# Side-chain changes in a minibinder against human ELMO domain-containing protein 2

The site on the ELMO domain of human ELMO domain-containing protein 2 posed a problem of mixed chemistry. Aromatic rings and leucines lay among charged side chains on a mostly helical surface, so a binder had to cover nonpolar groups while accommodating neighbors that favor water. All structures and effects on binding described here were computed, with an interface score taking the place of experiment.

Target sequence: QHEELLMKLWNLLMPTKKLNARISKQWAEIGFQGDDPKTDFRGMGILGLINLVYFSENYTSEAHQILSRSNHPKLGYSYAIVGINLTEMAYSLLKSEALKFHLYNLVPGIPTMEHFHQFYCYLVYEFDKFWFEEEPESIMYFNLYREKFHEKIKGLL

Starting 84-residue minibinder: SGEILRLLFAFMSFPPPYQRELAKLALRMSFWRPEDRERAIRESRRILDEFRRNPGDEKRQKELAEELIRFLEEEKRKVKAAEQ

This is the structural model for those sequences.
Amino acid sequence: QHEELLMKLWNLLMPTKKLNARISKQWAEIGFQGDDPKTDFRGMGILGLINLVYFSENYTSEAHQILSRSNHPKLGYSYAIVGINLTEMAYSLLKSEALKFHLYNLVPGIPTMEHFHQFYCYLVYEFDKFWFEEEPESIMYFNLYREKFHEKIKGLL
Amino acid sequence: SGEILRLLFAFMSFPPPYQRELAKLALRMSFWRPEDRERAIRESRRILDEFRRNPGDEKRQKELAEELIRFLEEEKRKVKAAEQ
Repeated sequence: QHEELLMKLWNLLMPTKKLNARISKQWAEIGFQGDDPKTDFRGMGILGLINLVYFSENYTSEAHQILSRSNHPKLGYSYAIVGINLTEMAYSLLKSEALKFHLYNLVPGIPTMEHFHQFYCYLVYEFDKFWFEEEPESIMYFNLYREKFHEKIKGLL
Repeated sequence: SGEILRLLFAFMSFPPPYQRELAKLALRMSFWRPEDRERAIRESRRILDEFRRNPGDEKRQKELAEELIRFLEEEKRKVKAAEQ
């Protein structure tokens, strides 16, 4: 099941380029760190992959635009790794009650996984905007800016 | 502010055929200039208020969803034109 979702993710993000092999350096083109993307999903497991696929499938042109921006020569970032981190952030906010209060106050019924996936999509949009507005000196400052972004999102809830 | 996030979740209350397109439009507003975003949020809230006043009225709710999509698509076109 991971394999099917990984291939779906590649095809959604790189529709004109074939993946040479399941284990390949090409995965770095969409922001994975190694040759085998499975090694990048440790903390979030399949949920991180599900969210990456969800955004790429439901917001395809936007995903292409953000992927392109992530490859900026100075202000770029690892698209897939950031997506996995944003899934962790969304999950953390759900556990911390902040997102639960927001959902219960605004959703007329029982919140669903669809609400979680859409919150993830919101974080993808806002992080890309935030990163380029902050103009970090390098990707080495990612953890610092991730924490700043997390506090910004908590303040909105 | 968190107004876009609030609209995103509120738009998921519309009938299912409209939810995905409305969610896309809500997320796109986050990139608009503040004045364009604020105008779009105000009208979206007006339509949401009317939606909430008509629980169970399927025909009216479909009309309101379509009205909102038309409005936001037009605002999107205006924003795109102004950026050129």

Each candidate was compared with the parent sequence, the best design up to that point. All mutations were in the binder.

## Leucine 5 to valine

Changing leucine 5 to valine in helix 1 weakened the modelled interaction. Leu5 had rested against target Phe119 and Tyr122. The shorter valine may have reached these rings poorly, although the candidate could not be placed reliably.

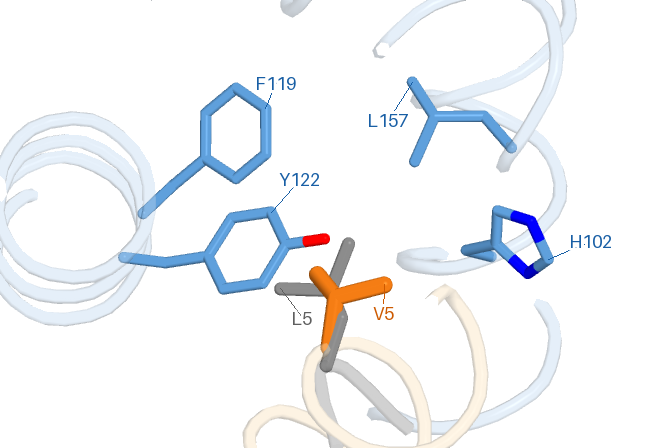
Leucine 5 to valine near target Phe119 and Tyr122, with the old side chain gray, the new one orange and target residues blue. Each close-up shows one of several predicted models, with close polar atoms joined by dashes; only those that persist from model to model count as bonds in the text.

## Glycine 2 to tyrosine and methionine 12 to histidine

Glycine 2 to tyrosine with methionine 12 to histidine was inferior by the score. Gly2, in a loop, had only grazed target Leu156, whereas Met12 in helix 1 had lain against target Glu114, His115 and Gln118. Losing that flexible side chain was a plausible cost, but the new binding geometry was uncertain.

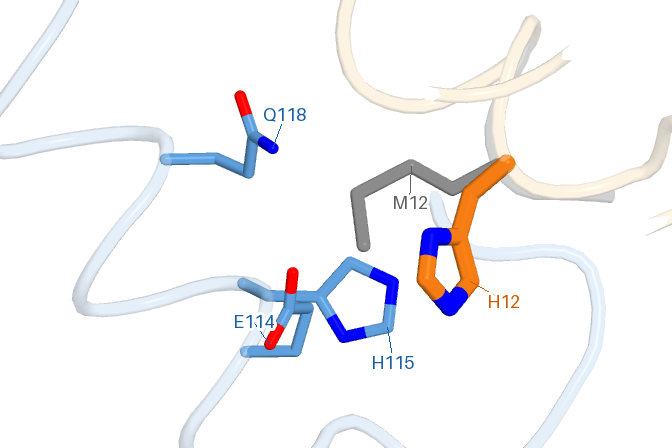
Methionine 12 to histidine beside target Glu114, His115 and Gln118.

## Methionine 12 to glutamine and serine 13 to phenylalanine

Together, methionine 12 to glutamine and serine 13 to phenylalanine were expected to reduce affinity. Glutamine made position 12 more polar, and phenylalanine added bulk where Ser13 had met target Pro108. Either could have disturbed helix 1, and no dependable arrangement emerged.

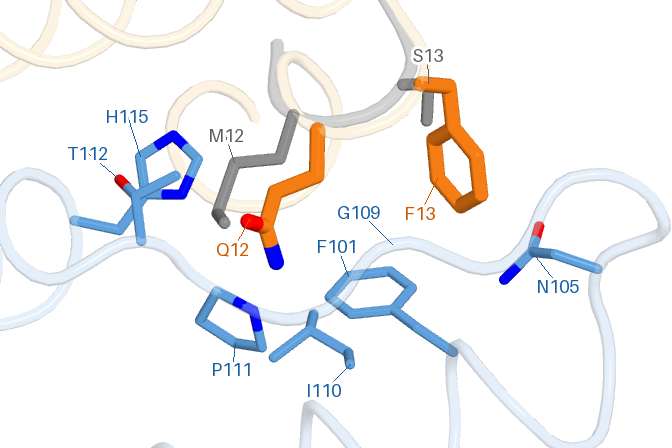
Methionine 12 to glutamine and serine 13 to phenylalanine near target Phe101, Pro111 and His115, with the old binder overlaid on the new pose.

## Arginine 28 to glutamate and phenylalanine 31 to leucine

In helix 2, arginine 28 to glutamate with phenylalanine 31 to leucine left the score about level and was not retained. Arg28 had formed a salt bridge with target Glu62, and Phe31 had touched target Tyr125. The uncertain model did not explain why reversing the charge carried no net penalty.

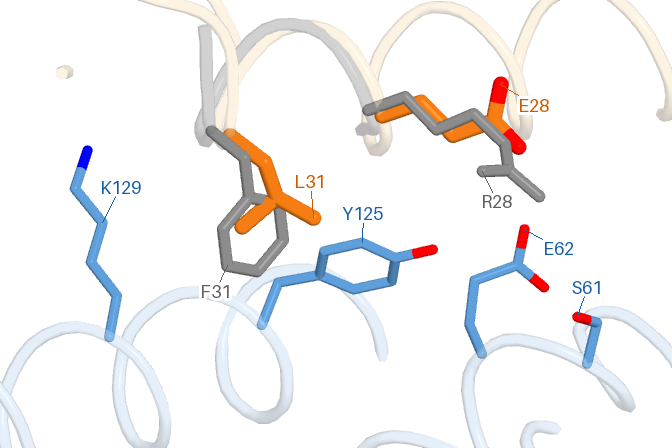
Arginine 28 to glutamate and phenylalanine 31 to leucine near target Glu62, Tyr125 and Lys129.

## Leucine 22 to lysine, lysine 24 to phenylalanine and phenylalanine 31 to leucine

With leucine 22 to lysine, lysine 24 to phenylalanine and phenylalanine 31 to leucine, all in helix 2, the modelled interaction got weaker. Leu22 had lacked a steady target partner, while Lys24 and Phe31 had met target Tyr59 and Tyr125, respectively. Poorly defined docking left the cause unresolved.

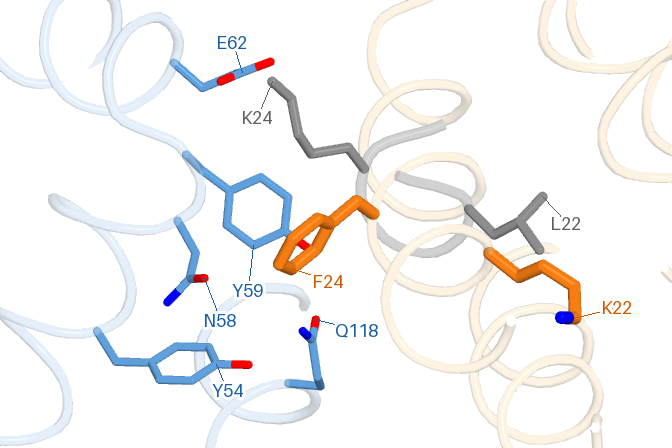
Lysine 24 to phenylalanine and leucine 22 to lysine, with target Asn58, Tyr59 and Glu62.

## Alanine 23 to serine and phenylalanine 31 to leucine

Predicted affinity hardly moved after alanine 23 to serine and phenylalanine 31 to leucine, so the parent sequence stood. Ala23 in helix 2 had only skimmed target Tyr59 and Gln118. An added hydroxyl there and a lost ring at position 31 seemed tolerated together, though the new contacts could not be trusted.

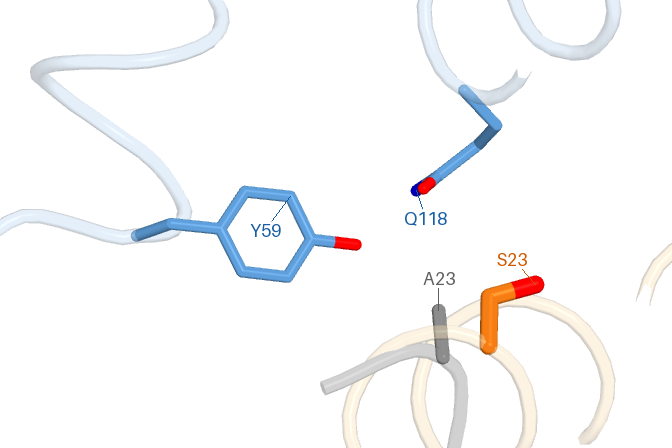
Alanine 23 to serine beside target Tyr59 and Gln118.

## Methionine 12 to glutamine and alanine 23 to glutamate

The candidate carrying methionine 12 to glutamine and alanine 23 to glutamate was inferior by the score. Both mutations replaced nonpolar side chains near target Gln118 with groups that are costlier to remove from water. That explanation remained tentative because the binder's placement was doubtful.

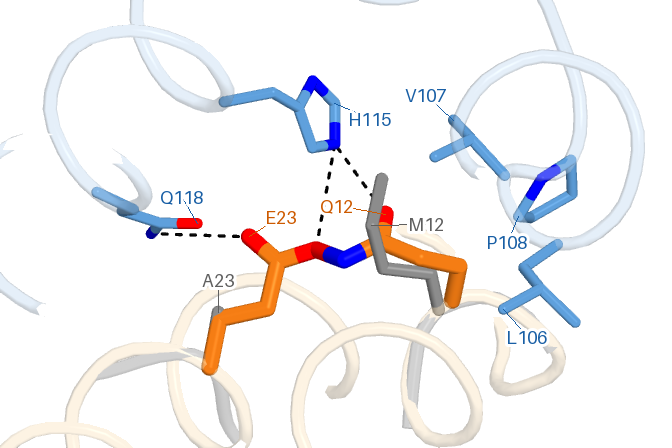
Methionine 12 to glutamine and alanine 23 to glutamate with target Leu106, His115 and Gln118, the old binder superimposed on the new pose.

## Serine 30 to isoleucine

Serine 30 to isoleucine in helix 2 made the modelled interaction far stronger and gave a new parent sequence. Ser30 had offered only a backbone hydrogen bond to target Lys129. Ile30 kept it and nestled against target Tyr122, Tyr125, Glu126 and Lys129, probably covering the rings and the carbon stems of the charged residues. Elsewhere, binder Phe31 gained contact with target Asp128, while binder Arg6 and Arg20 lost packing against target His102 and Asn58, respectively.

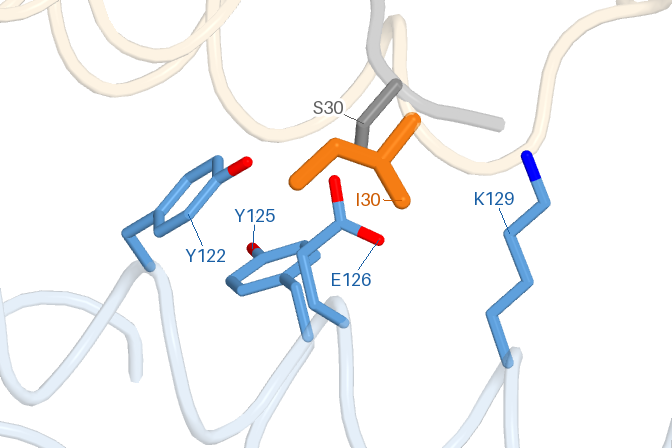
Serine 30 to isoleucine among target Tyr122, Tyr125, Glu126 and Lys129.

## Leucine 5 to isoleucine, arginine 6 to phenylalanine and arginine 28 to lysine

Combining leucine 5 to isoleucine, arginine 6 to phenylalanine and arginine 28 to lysine was roughly neutral by the score, and none was kept. In helix 1, Ile5 preserved leucine's contacts and added target His102, while Phe6 settled onto target Leu106. Lys28 lost the salt bridge to target Glu62, so gains and losses may have cancelled.

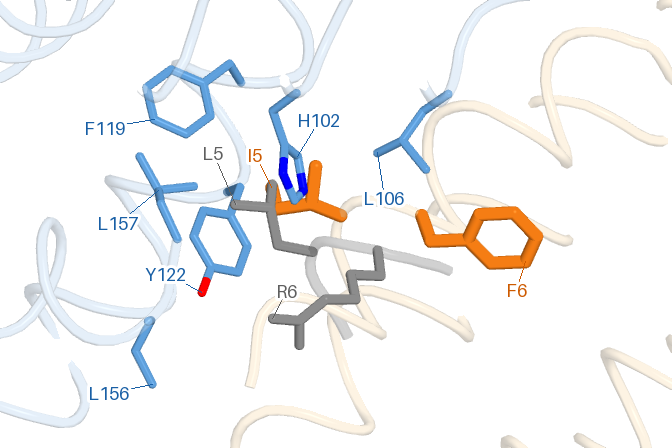
Leucine 5 to isoleucine and arginine 6 to phenylalanine near target His102, Leu106, Phe119 and Tyr122.

## Arginine 28 to histidine and phenylalanine 31 to glutamine

Arginine 28 to histidine with phenylalanine 31 to glutamine was expected to enhance affinity greatly, and both entered the parent sequence. His28 exchanged the salt bridge to target Glu62 for a hydrogen bond and lay against both Glu62 and target Tyr125. Gln31 still met Tyr125 but gave up phenylalanine's contacts with target Asp128 and Lys129. A compact polar ring may have suited position 28, and an amide the charged surroundings of position 31, but neither was tested alone.

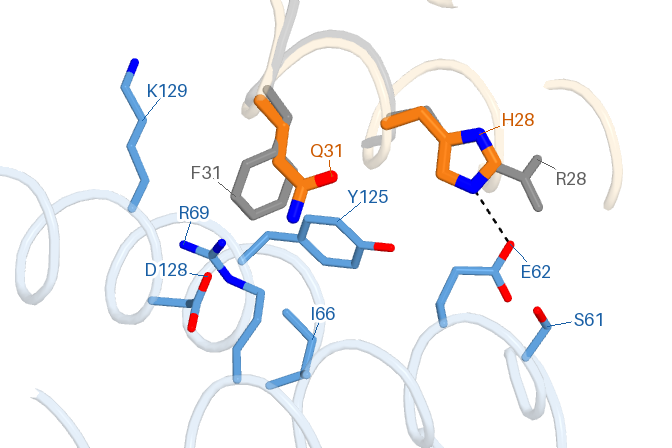
Arginine 28 to histidine and phenylalanine 31 to glutamine with target Glu62, Tyr125, Asp128 and Lys129.

## Lysine 24 to phenylalanine, histidine 28 to phenylalanine and arginine 37 to lysine

Lysine 24 to phenylalanine, histidine 28 to phenylalanine and arginine 37 to lysine produced a candidate far inferior by the score. Lys24 and His28 had both contacted target Glu62, and Arg37 in helix 3 had sat near the like charge of target Lys129. The phenyl rings may have deprived Glu62 of polar partners, but no reliable structure confirmed this.

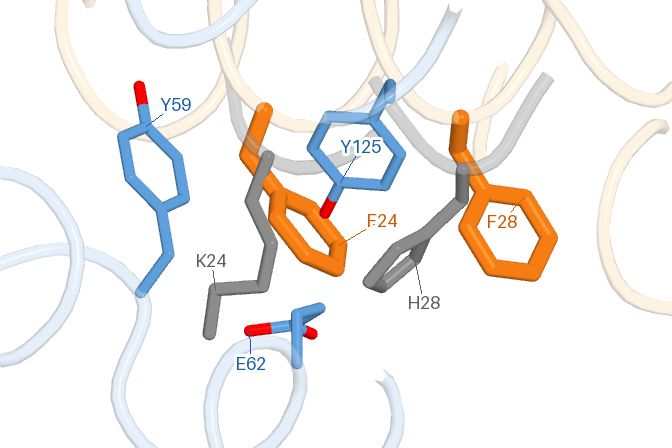
Lysine 24 to phenylalanine and histidine 28 to phenylalanine near target Tyr59, Glu62 and Tyr125.

## Glycine 2 to leucine

Glycine 2 to leucine made little difference to predicted affinity and was set aside. Leu2 reached target Leu106, Leu156 and Leu157, well beyond glycine's range. Possibly offsetting this, binder Phe9 lost contact with target Leu103, as did binder Leu27 with target Tyr122.

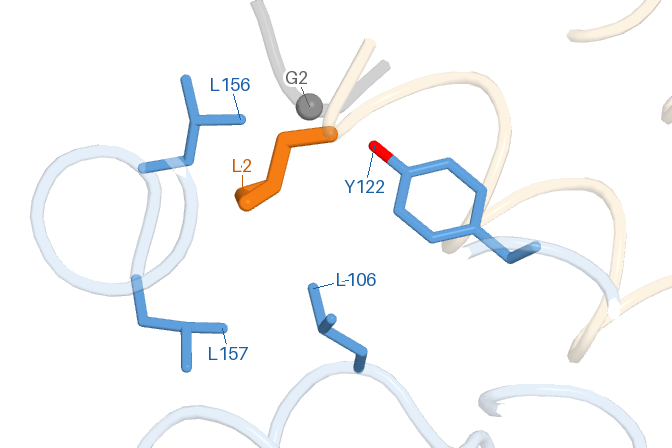
Glycine 2 to leucine beside target Leu106, Leu156 and Leu157.

## Alanine 23 to asparagine and lysine 62 to arginine

The score was essentially unchanged by alanine 23 to asparagine with lysine 62 to arginine, and the parent sequence remained. Asn23 engaged target Tyr59 more fully than alanine had, but binder Leu27 lost contact with target Tyr122. Position 62 in helix 4 had no lasting target contact with either side chain.

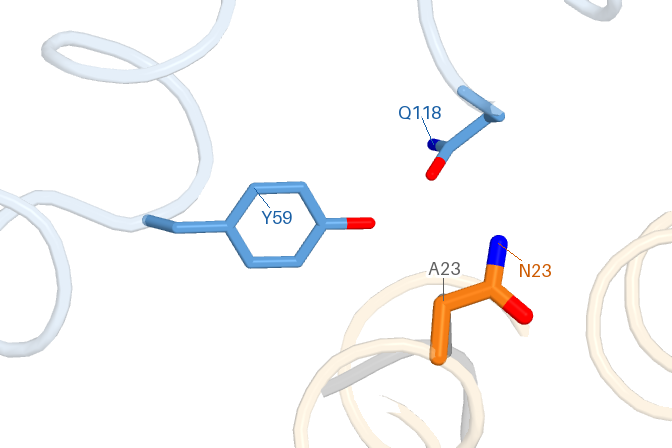
Alanine 23 to asparagine beside target Tyr59 and Gln118.

## Glycine 2 to alanine and phenylalanine 9 to isoleucine

After glycine 2 to alanine and phenylalanine 9 to isoleucine, the modelled interaction got weaker. Ala2 rested on target Leu156. In helix 1, Ile9 touched target Leu103, Leu106 and His115 but lacked phenylalanine's contact with target Phe119. Loss of the aromatic ring was a plausible cause, though it was not isolated.

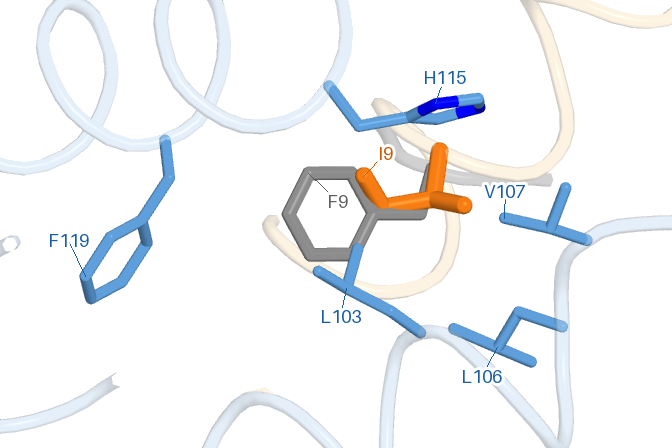
Phenylalanine 9 to isoleucine among target Leu103, Leu106, His115 and Phe119.

## Histidine 28 to leucine and isoleucine 30 to valine

Histidine 28 to leucine with isoleucine 30 to valine was expected to reduce affinity. Leu28 stayed against target Glu62 and Tyr125 but could not supply histidine's hydrogen bond. The smaller Val30 made a backbone hydrogen bond to target Lys129 without packing against it. These losses apparently outweighed new hydrogen bonds from binder Gln31 and a salt bridge between binder Lys24 and target Glu62.

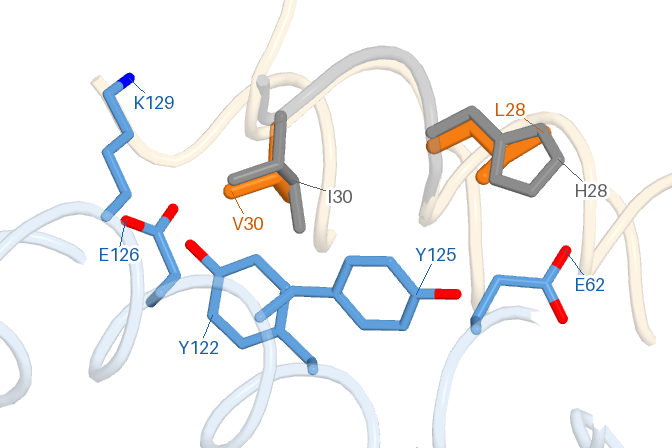
Histidine 28 to leucine and isoleucine 30 to valine with target Glu62, Tyr122, Tyr125 and Lys129.

## Alanine 23 to glutamate and histidine 28 to leucine

Pairing alanine 23 to glutamate with histidine 28 to leucine weakened the modelled interaction sharply. Glu23 formed hydrogen bonds to target Tyr59 and Gln118, while Leu28 kept target Tyr125 but lost target Glu62 altogether. The new bonds perhaps failed to repay both that loss and the partial burial of a charge.

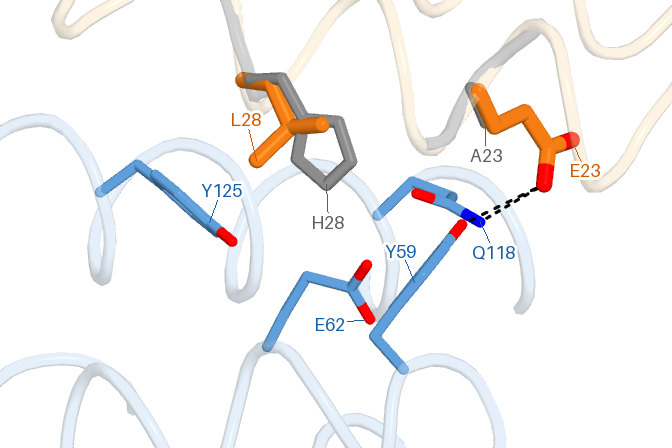
Alanine 23 to glutamate and histidine 28 to leucine near target Tyr59, Glu62, Gln118 and Tyr125.

## Alanine 23 to asparagine, alanine 26 to valine and leucine 68 to alanine

The candidate with alanine 23 to asparagine, alanine 26 to valine and leucine 68 to alanine was slightly superior by the score and became the parent sequence. Asn23 again leaned on target Tyr59. Positions 26 in helix 2 and 68 in helix 4 had no persistent target contact before or after. Because Asn23 had also appeared in a neutral candidate, the contacts did not fully explain the small gain.

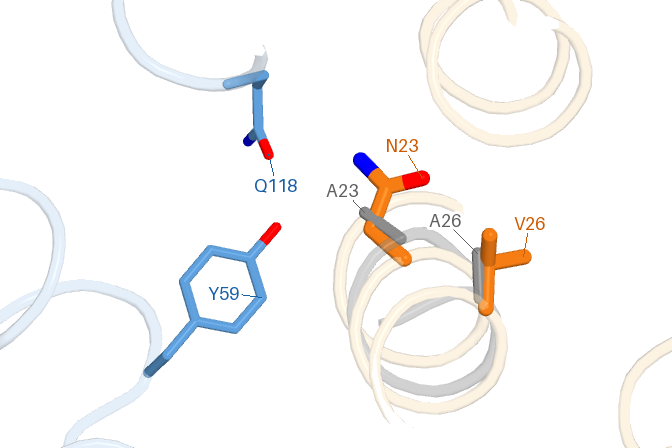
Alanine 23 to asparagine and alanine 26 to valine, with target Tyr59 and Gln118.

## Lysine 78 to arginine

Lysine 78 to arginine in helix 4 left predicted affinity about the same and was not adopted. The mutation conserved the charge, and neither side chain consistently reached the target.

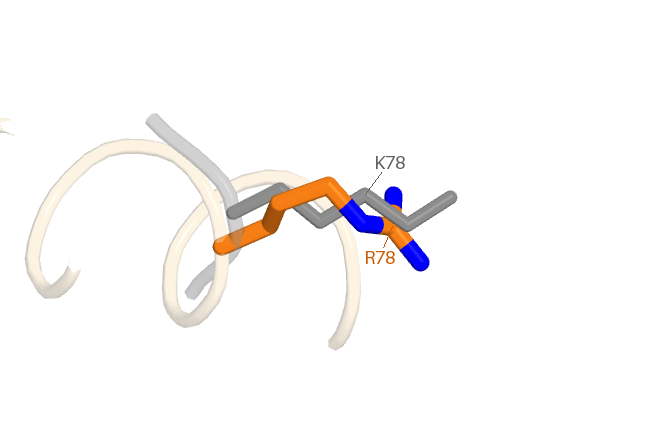
Lysine 78 to arginine, with no target residue near enough to draw.

## The resulting design

The best design carried alanine 23 to asparagine, alanine 26 to valine, arginine 28 to histidine, serine 30 to isoleucine, phenylalanine 31 to glutamine and leucine 68 to alanine. It was far superior to the start by the score, and its interface was predicted with confidence.

Final sequence: SGEILRLLFAFMSFPPPYQRELNKLVLHMIQWRPEDRERAIRESRRILDEFRRNPGDEKRQKELAEEAIRFLEEEKRKVKAAEQ

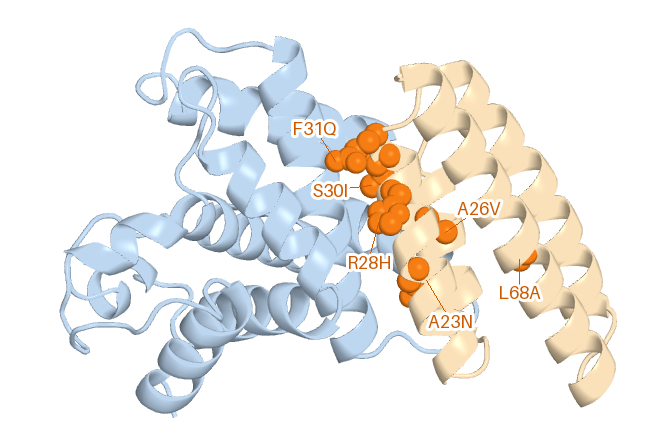
The whole final complex, with the target pale blue, the binder pale orange and side chains that differ from the start as orange spheres.

## What the predictions favored

On helix 1, the predictions favored keeping substantial nonpolar side chains: Leu5 against target Phe119 and Tyr122, aromatic Phe9 against target Leu103, Leu106 and His115, and flexible Met12 across target Glu114, His115 and Gln118. Binder Ile4 and Leu8, like Leu27 in helix 2, also lined the interface but were never varied.

On helix 2, the clearest preference was for a branched hydrophobic isoleucine at position 30, beside target Tyr122 and Tyr125. Nearby, the predictions favored the polar pair His28 and Gln31, with histidine both hydrogen bonding to target Glu62 and touching target Tyr125. Position 23 accommodated small, uncharged residues.

The changes to avoid were valine at position 5 and, on evidence from combined mutations only, isoleucine at 9, polar replacements at 12, glutamate at 23, phenylalanine at 24, purely nonpolar residues at 28 and valine in place of isoleucine at 30. Extra contacts alone did not ensure higher predicted affinity. The favored designs covered the target's aromatic rings while keeping polar partners beside its Glu62.